User: The target is a formyl transferase N-terminal domain-containing protein from Rhizobium sp. Root149, possibly just one domain of it: MPDHIREQARYCIGYHPSLLPLHPGKIAVAEAIAAGDRVTGGTVYHLTDAMDGGPIAFQDWCFIGKGETPADLWRRALGPMGLELLLKTVDHLAAYGFIPAEEQERV

The starting binder is a nanobody: QVQLQESGGGLVQAGGSLRLSCAASGNTISDYAVGWYRQAPGKEREFVAGILYSGTRYADSVKGRFTISRDNAKNTVYLQMNSLKPEDTAVYYCAATLVGSSSLYWGQGTQVTVSS

Folding the sequences together gives this model.
């Protein structure tokens, strides 16, 4: 970790495969499909003691395919999306010295 | 609830450009996820591009050539298609849904034909 980041703040971030605050928890991909949602996405957020409830750093989205299984959706979109969003987060921190934080709405 | 009408299709030579429009009525489109899909004869409908307030997405086959955009004042979503190829020939449909909704609204389609 670069020295200027180590001296300013420690960030704990996570990736959740939903459009938080929608579908928090461990079965988010399956839950979105079961709910009949037509879109889903992925959220990079700040870890707090509120599970999946911390402020949002970056978010992206995709359409859910007709008849798509959770495994297919992860492989096609949500896994690669997570990598892209985490890289974006690291690049932002390097460029600007902080990670964005926007409080989630209550669901 | 929302009605969608595509326009801007036509015949164009390979390497050319077209701009498709998806005009919405009956509701404000700014909060919708809006996507462009296309269907060539004998093929399944495939995703092309999508836009939501959190960002845009593109199919790999169109990245760098197509750009999706939104004009909220006109309640319209656009697909700028550059460097067109014969394999882009299809009927192009726009579709819209609200995040968290199980409803998906479709337009009637506009034909794009790219000649070699």
């Amino acid at each position: 970790m670069p020295d200027h980041i180590r001296e300013q703040a420690r960030y704990c971030i996570g990736y959740h495969p939903s459009l938080l605050p929608l579908h928090p928890g461990k079965i988010a991909v399956a839950e979105a499909i079961a709910a009949g949602d037509r879109v889903t996405g992925g959220t990079v957020y700040h870890l707090t003691d509120a599970m999946d409830g911390g402020p949002i750093a970056f978010q992206d989205w995709c359409f859910i395919g007709k008849g798509e299984t959770p495994a297919d959706l992860w492989r096609r979109a949500l896994g690669p999306m997570g990598l892209e969003l985490l890289l974006k987060t690291v690049d932002h921190l390097a460029a600007y010295g902080f990670i964005p934080a926007e409080e989630q709405e209550r669901v | 609830q929302v009605q969608l009408q595509e326009s801007g299709g036509g015949l164009v030579q390979a390497g050319g450009s077209l701009r498709l429009s998806c005009a919405a009525s009956g509701n404000t489109i700014s909060d919708y996820a809006v996507g462009w899909y296309r269907q060539a004869p004998g093929k399944e409908r495939e995703f092309v591009a999508g836009i939501l307030y959190s960002g845009t997405r593109y199919a790999d086959s169109v990245k760098g050539r197509f750009t999706i955009s939104r004009d909220n004042a006109k309640n319209t979503v656009y697909l700028q298609m550059n460097s067109l190829k014969p394999e882009d020939t299809a009927v192009y449909y726009c579709a819209a849904t609200l995040v968290g909704s199980s409803s998906l609204y479709w337009g009637q389609g506009t034909q794009v034909t790219v000649s070699s």

What is the site like?

Model: All structures and effects here are predictions, with no binding measurements behind them. Numbering is sequential along each chain, without an antibody scheme.

One part of the site is a strand carrying the target's Asp60, Trp61 and Phe63. The binder's Ala33 (CDR1) and Leu52 (CDR2) lie against Trp61, framework Tyr37 and Phe47 meet Phe63, and Arg57 (CDR2) forms a salt bridge with Asp60. The binder's CDR3 covers the other part, around the target's Leu19, Gly36, Arg38 and Val39.

User: Does L52V/L104G improve affinity for the target?

Model: No, predicted affinity drops sharply. The binder's Leu52 rests on the target's Trp61, and its Leu104 on the target's Arg38. Valine is shorter and glycine has no side chain, so both halves of the interface probably lose packing. The variant has no reliable placement on the target.

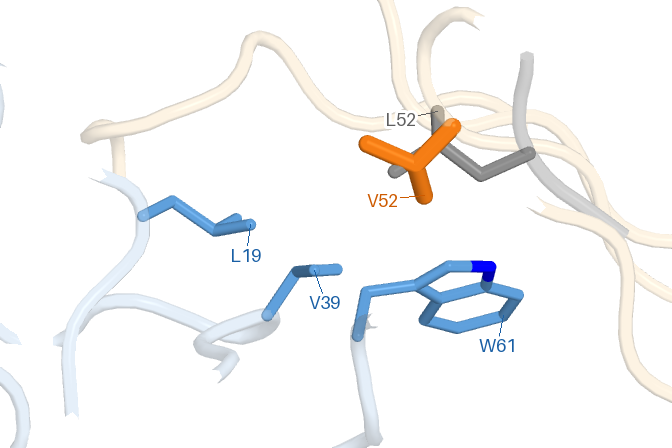
L52V beside the target's Leu19, Val39 and Trp61, with the old side chain gray, the new one orange and target residues blue. The close-ups each come from a single predicted structure, whose polar contacts are dashed; the description keeps to bonds found in a majority of the models.

User: Does V34R/G50Y/S54A make it a weaker binder?

Model: Yes, it is predicted to be much weaker, with no dependable pose. The binder's Val34, Gly50 and Ser54 only graze the target near Trp61. Position 34 usually points into a nanobody's core, where arginine fits badly, and tyrosine may be too bulky at 50.

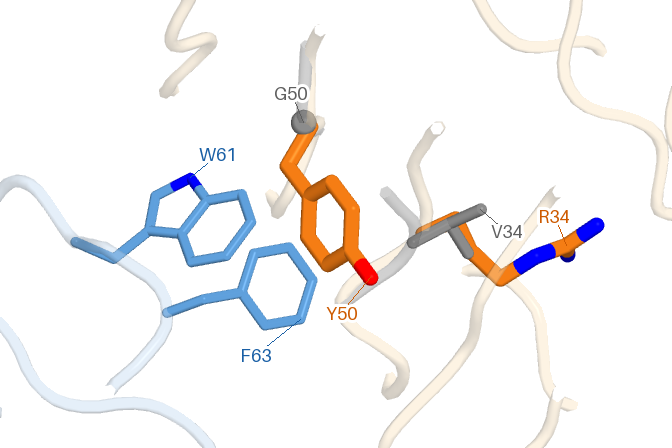
G50Y and V34R, laid onto the earlier pose, near the target's Trp61 and Phe63.

User: How does L52I/R57I/S102A/L104G affect the favourability of binding?

Model: It goes down steeply in the prediction. Isoleucine cannot reproduce the salt bridge from the binder's Arg57 to the target's Asp60, or its hydrogen bond to the Trp61 backbone. The other substitutions alter packing on the target's Trp61, Gly36 and Arg38. No clear complex emerges, and any of them could be responsible.

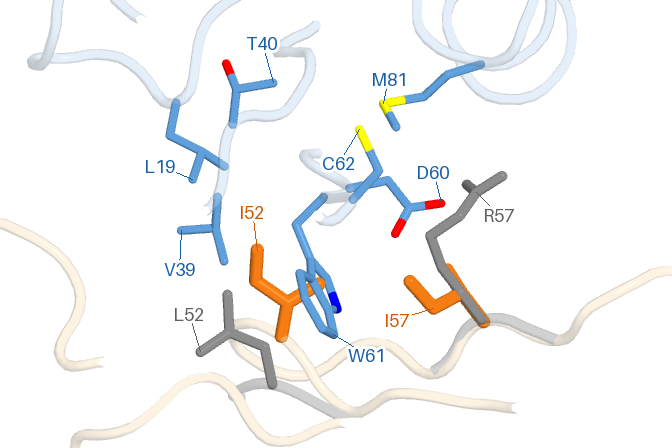
R57I and L52I, laid onto the earlier pose, with the target's Asp60, Trp61 and Cys62.

User: Explain what G50P/L104E does to binding.

Model: It severely impairs predicted binding. Glutamate might pair with the target's Arg38, but gives up the nonpolar surface that the binder's Leu104 lays against it. Proline at 50, near the target's Trp61, may distort the strand leading into CDR2. With no settled pose, neither idea can be checked.

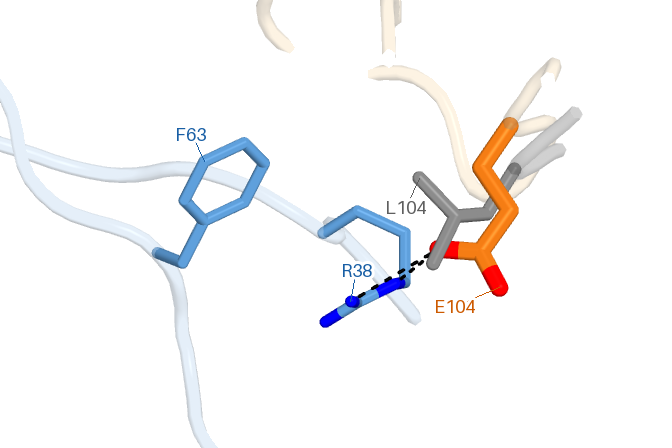
L104E beside the target's Arg38 and Phe63.

User: Assess whether G50D/G55S/T56L/G100D damages binding.

Model: It does; predicted binding suffers badly, and the placement becomes uncertain. The binder's Gly55 makes a backbone hydrogen bond to the target's Trp61, while the other three only brush the target. Replacing three glycines may restrict the backbone, and the aspartates bring negative charge near the target's Trp61 and Asp37.

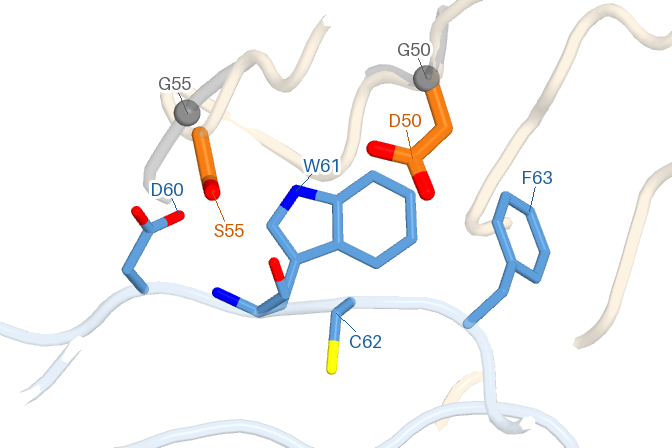
G55S and G50D, laid onto the earlier pose, along the target's Asp60 to Phe63.

User: Does L52T/S103T improve affinity?

Model: No, computed affinity falls a long way, with no trustworthy pose. The binder's Ser103 hardly reaches the target's Arg38, and threonine is a modest change there. The likelier cause is at 52, where a short, polar threonine would cover the target's Trp61 less well than leucine.

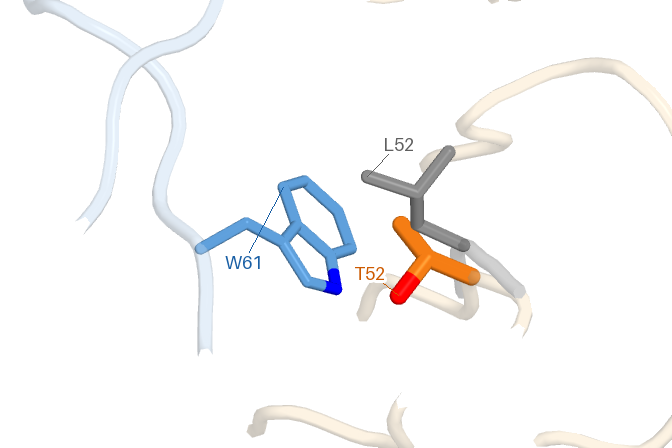
L52T beside the target's Trp61.

User: Is the binder weaker with L52V/V99Y/S102L/L104V?

Model: Yes, far weaker in the prediction, which finds no convincing complex. The binder's Val99 fits against the target's Leu19 and Val39, and its Ser102 against Gly36, so larger residues may crowd both spots. Meanwhile, the two new valines have less reach toward the target's Trp61 and Arg38.

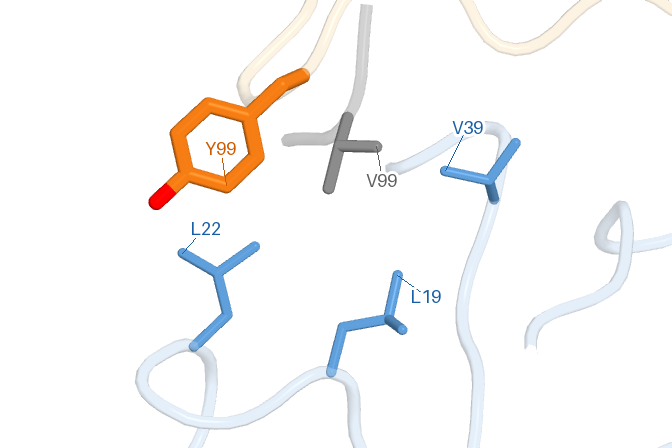
V99Y, laid onto the earlier pose, among the target's Leu19, Leu22 and Val39.

User: What happens to the favourability of binding with L52V/S102Q?

Model: It is predicted to fall greatly, leaving the pose unresolved. The binder's Ser102 sits against the target's Gly36 and makes a backbone hydrogen bond to Arg38, an approach that the longer glutamine may obstruct. Shortening Leu52 beside the target's Trp61 could equally explain the loss.

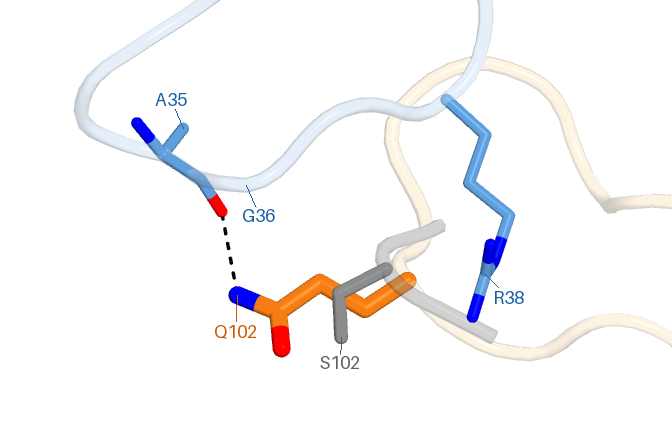
S102Q beside the target's Ala35, Gly36 and Arg38.

User: What does I51Y/G55I/V99M/G100Y do to binding?

Model: It strongly impairs modelled binding, and no firm placement remains. All four add bulk: at binder positions 51 and 55 near the target's Trp61, at 99 against Leu19 and Val39, and at 100 near Leu22 and Asp37. The two loops may be unable to accommodate so much at once.

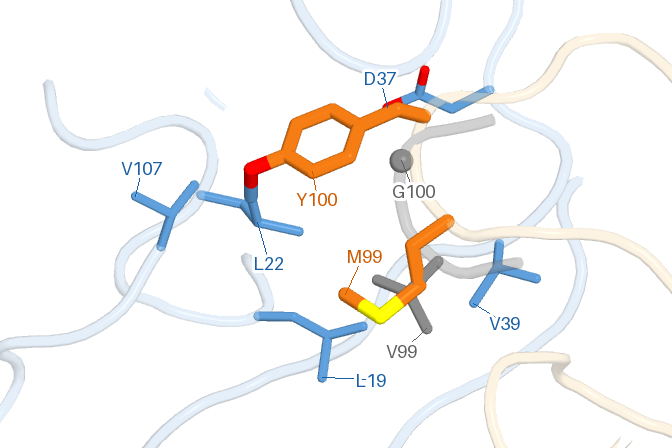
V99M and G100Y with the target's Leu19, Leu22, Asp37 and Val39.

User: Does G50I/I51M/L52M damage binding?

Model: It does, heavily, according to the prediction. Of these binder residues, only Leu52 really leans on the target's Trp61. The replacements are all hydrophobic, yet no reliable pose results, which suggests that shape matters here as well as greasiness. Isoleucine may simply not fit where Gly50 sits.

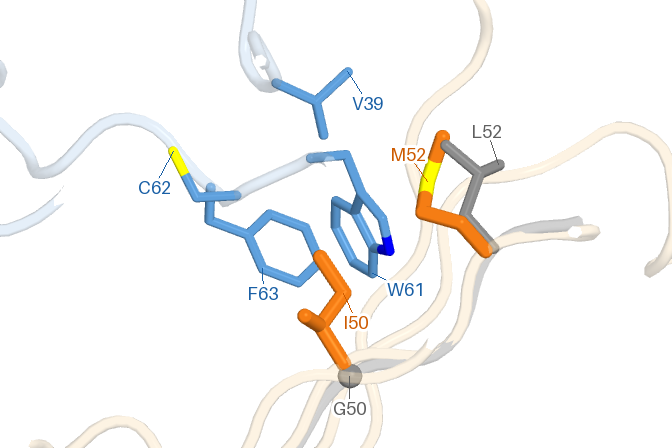
L52M and G50I, laid onto the earlier pose, near the target's Val39, Trp61 and Phe63.

User: Does G55R/S103D improve affinity?

Model: Yes, predicted affinity improves, and this becomes the best design so far. The binder's Arg55 keeps glycine's backbone hydrogen bond to the target's Trp61, adds one to the Gln59 backbone, and lies along Asp60 and Trp61. Asp103, like the serine before it, only skims the target's Arg38, and the binder's Tyr37 loses its contact with Phe63. Arginine's long reach and polar tip probably explain the gain, though it is not tested alone.

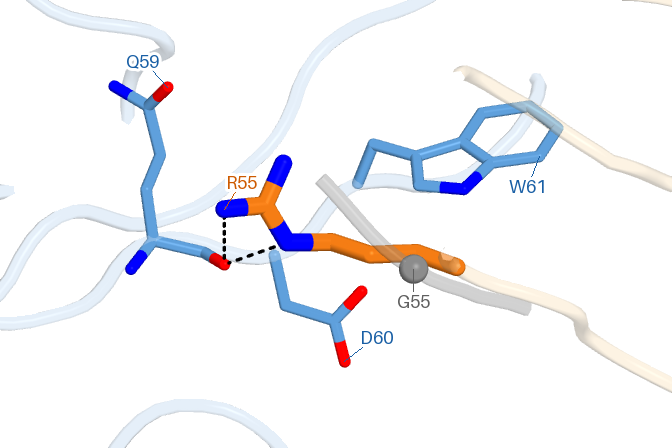
G55R beside the target's Gln59, Asp60 and Trp61.

User: Does adding S54T/V99P/L104M make that design weaker?

Model: Not weaker; it is predicted to be stronger, and all three are carried forward. The binder's Met104 keeps leucine's packing on the target's Arg38 and also reaches Phe63, plausibly because it is longer and more flexible. Pro99 holds the target's Val39 but lets go of Leu19, and may stiffen CDR3. Position 54 has no steady contact before or after. Elsewhere, the binder's Arg57 gains packing on Trp61, while Ser102 loses its backbone hydrogen bond to Arg38.

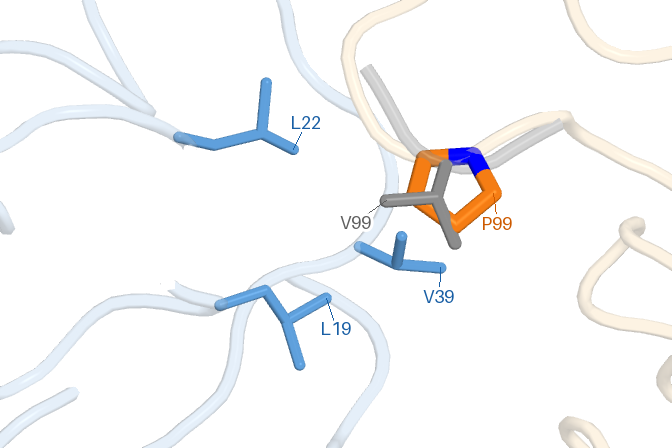
V99P with the target's Leu19, Leu22 and Val39.

User: How does A33F/Y53L/R57F affect the favourability of binding?

Model: The predicted favourability goes far below that of the best design so far. The binder's Ala33 and Arg57 contact the target's strand from Asp60 to Phe63, but the variant docks differently, without the Asp60 salt bridge. Its Phe33 meets the target's Tyr96 and Phe98, and its Phe57 meets Phe98 and Pro100, so the new rings find another hydrophobic patch. Position 53 makes no lasting contact as either residue.

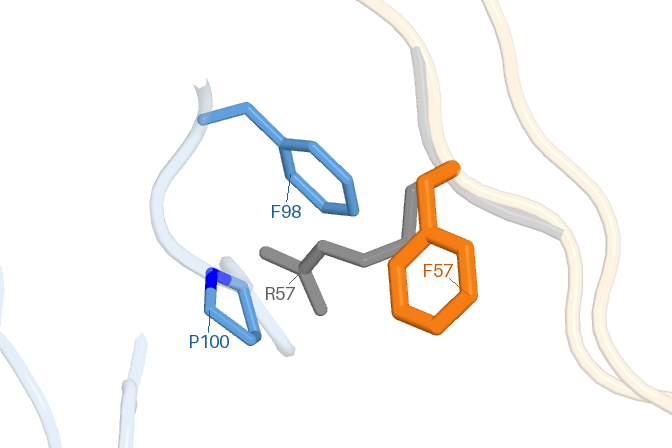
R57F with the target's Phe98 and Pro100, the old binder laid onto the new pose.

User: Explain the effect of A33F/G50Y/S101R.

Model: It greatly impairs predicted binding and gives no clear pose. The binder's Ala33 and Gly50 both lie near the target's Trp61 and Phe63, so two rings may compete for the same space. Ser101 pairs its backbone with that of the target's Arg38, where another arginine could bring repulsion.

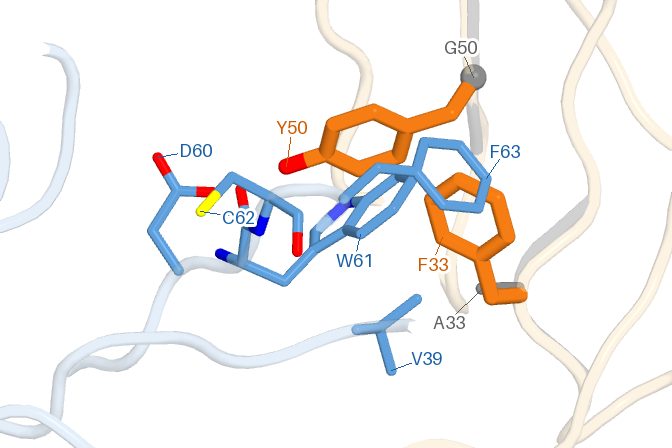
A33F and G50Y, laid onto the earlier pose, near the target's Trp61 and Phe63.

User: Assess whether S30R/D31N/A33F/R57F damages binding.

Model: It doesn't; predicted binding improves greatly, making this the best design so far. The binder's Phe33 covers the target's Val39 and Trp61, where alanine touches Trp61 and Phe63. Phe57 trades arginine's salt bridge for packing along Gln59, Asp60 and Trp61. The pose shifts: the binder's Phe47 moves from Phe63 to Trp61, Leu52 moves from Trp61 to Leu19, Tyr53 reaches Glu105, and Arg55 loses its backbone bond to Trp61.

Aromatic rings around the tryptophan plausibly bury it better. Yet the same two phenylalanines fare badly alongside Y53L, so keeping Tyr53 may matter. So may the added positive charge from S30R/D31N, although neither position steadily touches the target.

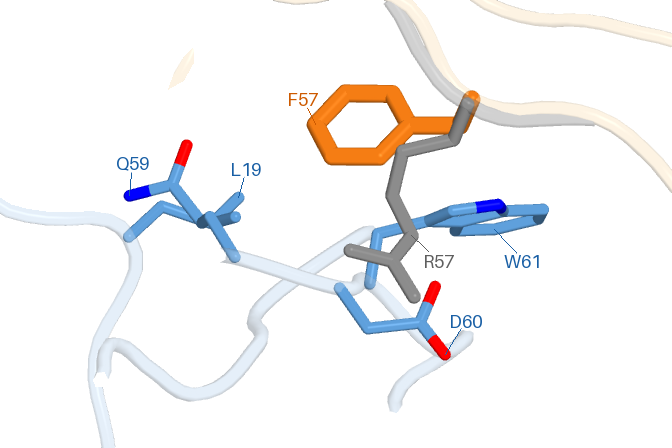
R57F with the target's Gln59, Asp60 and Trp61, the old binder laid onto the new pose.

User: Does L52R/T97N/S101T/M104E improve affinity from there?

Model: No, expected affinity drops steeply, and the pose is no longer dependable. The binder's Leu52 rests on the target's Leu19, Thr97 on Arg38 and Val39, and Met104 on Arg38 and Phe63, while Ser101 makes only glancing contact. Charged or more polar side chains probably suit those packed spots poorly, even with Arg38 nearby to pair with glutamate.

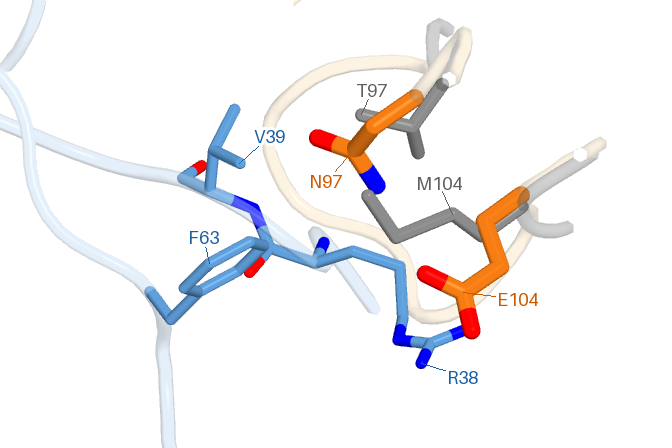
M104E and T97N, laid onto the earlier pose, with the target's Arg38, Val39 and Phe63.

User: Does L52V/F57Y make it a weaker binder?

Model: Yes, much weaker as modelled, with no secure placement. Valine may fall short of the target's Leu19, which the binder's Leu52 touches. Tyrosine adds a hydroxyl to the ring lying along the target's Gln59 to Trp61, where it may lack room or a partner. The two effects cannot be separated.

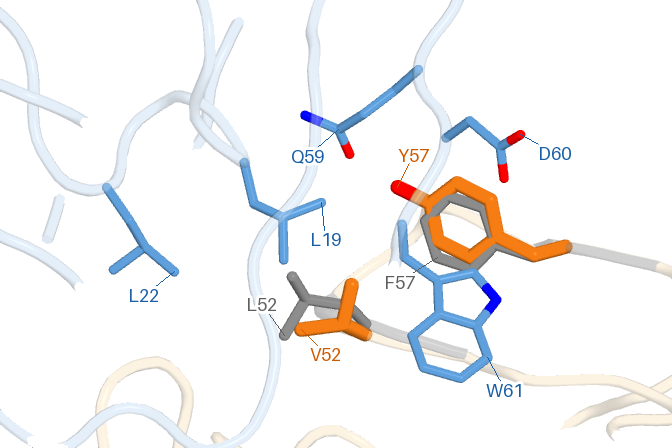
F57Y and L52V, laid onto the earlier pose, with the target's Leu19 and Gln59 to Trp61.

User: How is the favourability of binding affected by F33W/L52V/S102N?

Model: It goes down markedly in the prediction. The binder's Trp33 keeps phenylalanine's contacts with the target's Val39 and Trp61, but Val52 loses Leu19. Asn102 only brushes Gly36 and Arg38, without the packing and backbone hydrogen bond that Ser102 makes in the best design so far. The binder's Tyr53 gains the target's Leu22, while Arg55 loses a hydrogen bond to the Leu20 backbone. These losses probably outweigh the one gain.

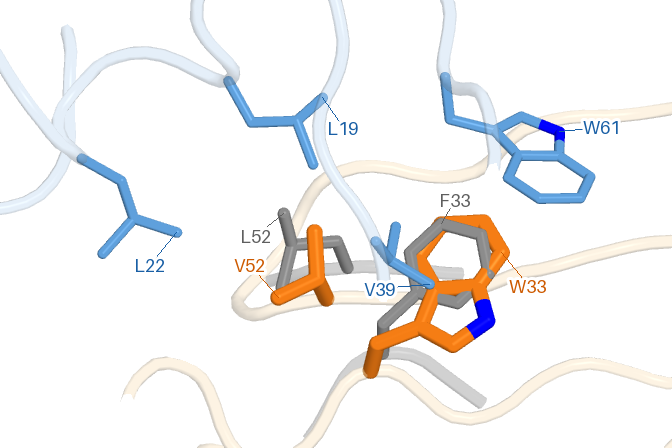
F33W and L52V with the target's Leu19, Leu22, Val39 and Trp61.

User: Which design is best overall?

Model: The one carrying S30R/D31N/A33F/S54T/G55R/R57F/V99P/S103D/L104M, which has a confidently modelled interface and is predicted to bind far better than the start: QVQLQESGGGLVQAGGSLRLSCAASGNTIRNYFVGWYRQAPGKEREFVAGILYTRTFYADSVKGRFTISRDNAKNTVYLQMNSLKPEDTAVYYCAATLPGSSDMYWGQGTQVTVSS

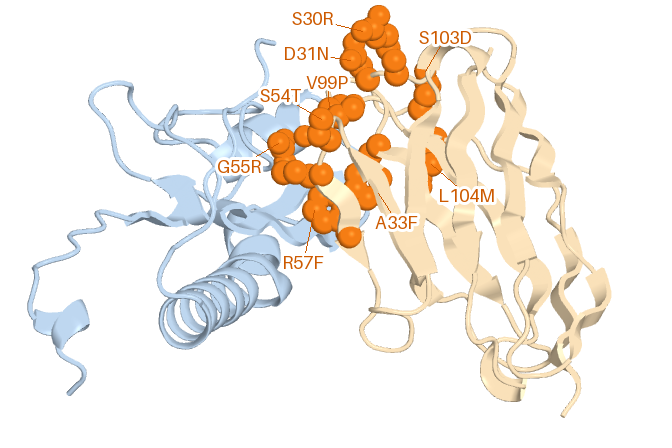
The final complex, with the target pale blue, the binder pale orange and side chains that differ from the start as orange spheres.

User: What does this target want from a binder?

Model: The predictions favor aromatic packing around the target's Trp61, supplied by the binder's Phe33, Phe47 and Phe57, with Tyr37 on Phe63 and Leu52 on Leu19. Beside that patch, they favor polar partners for the target's Glu102 and Glu105. In the final model, the binder's Arg55 forms salt bridges with both and Thr54 hydrogen-bonds to both, while Tyr53 lies against Pro21, Glu105 and Val107.

In CDR3 they favor compact residues: Thr97 against the target's Arg38 and Val39, Pro99 on Leu22, and Gly100 and Ser102 making backbone hydrogen bonds to Asp37 and Arg38. Position 104 suits a long, nonpolar side chain such as methionine, spanning Arg38 and Phe63.

Every variant that replaces the binder's Leu52, Gly50 or Ser102 fares much worse, as do those with glycine, valine or glutamate at 104. Since substitutions always come in groups, these are patterns to avoid, and none is established as a cause on its own.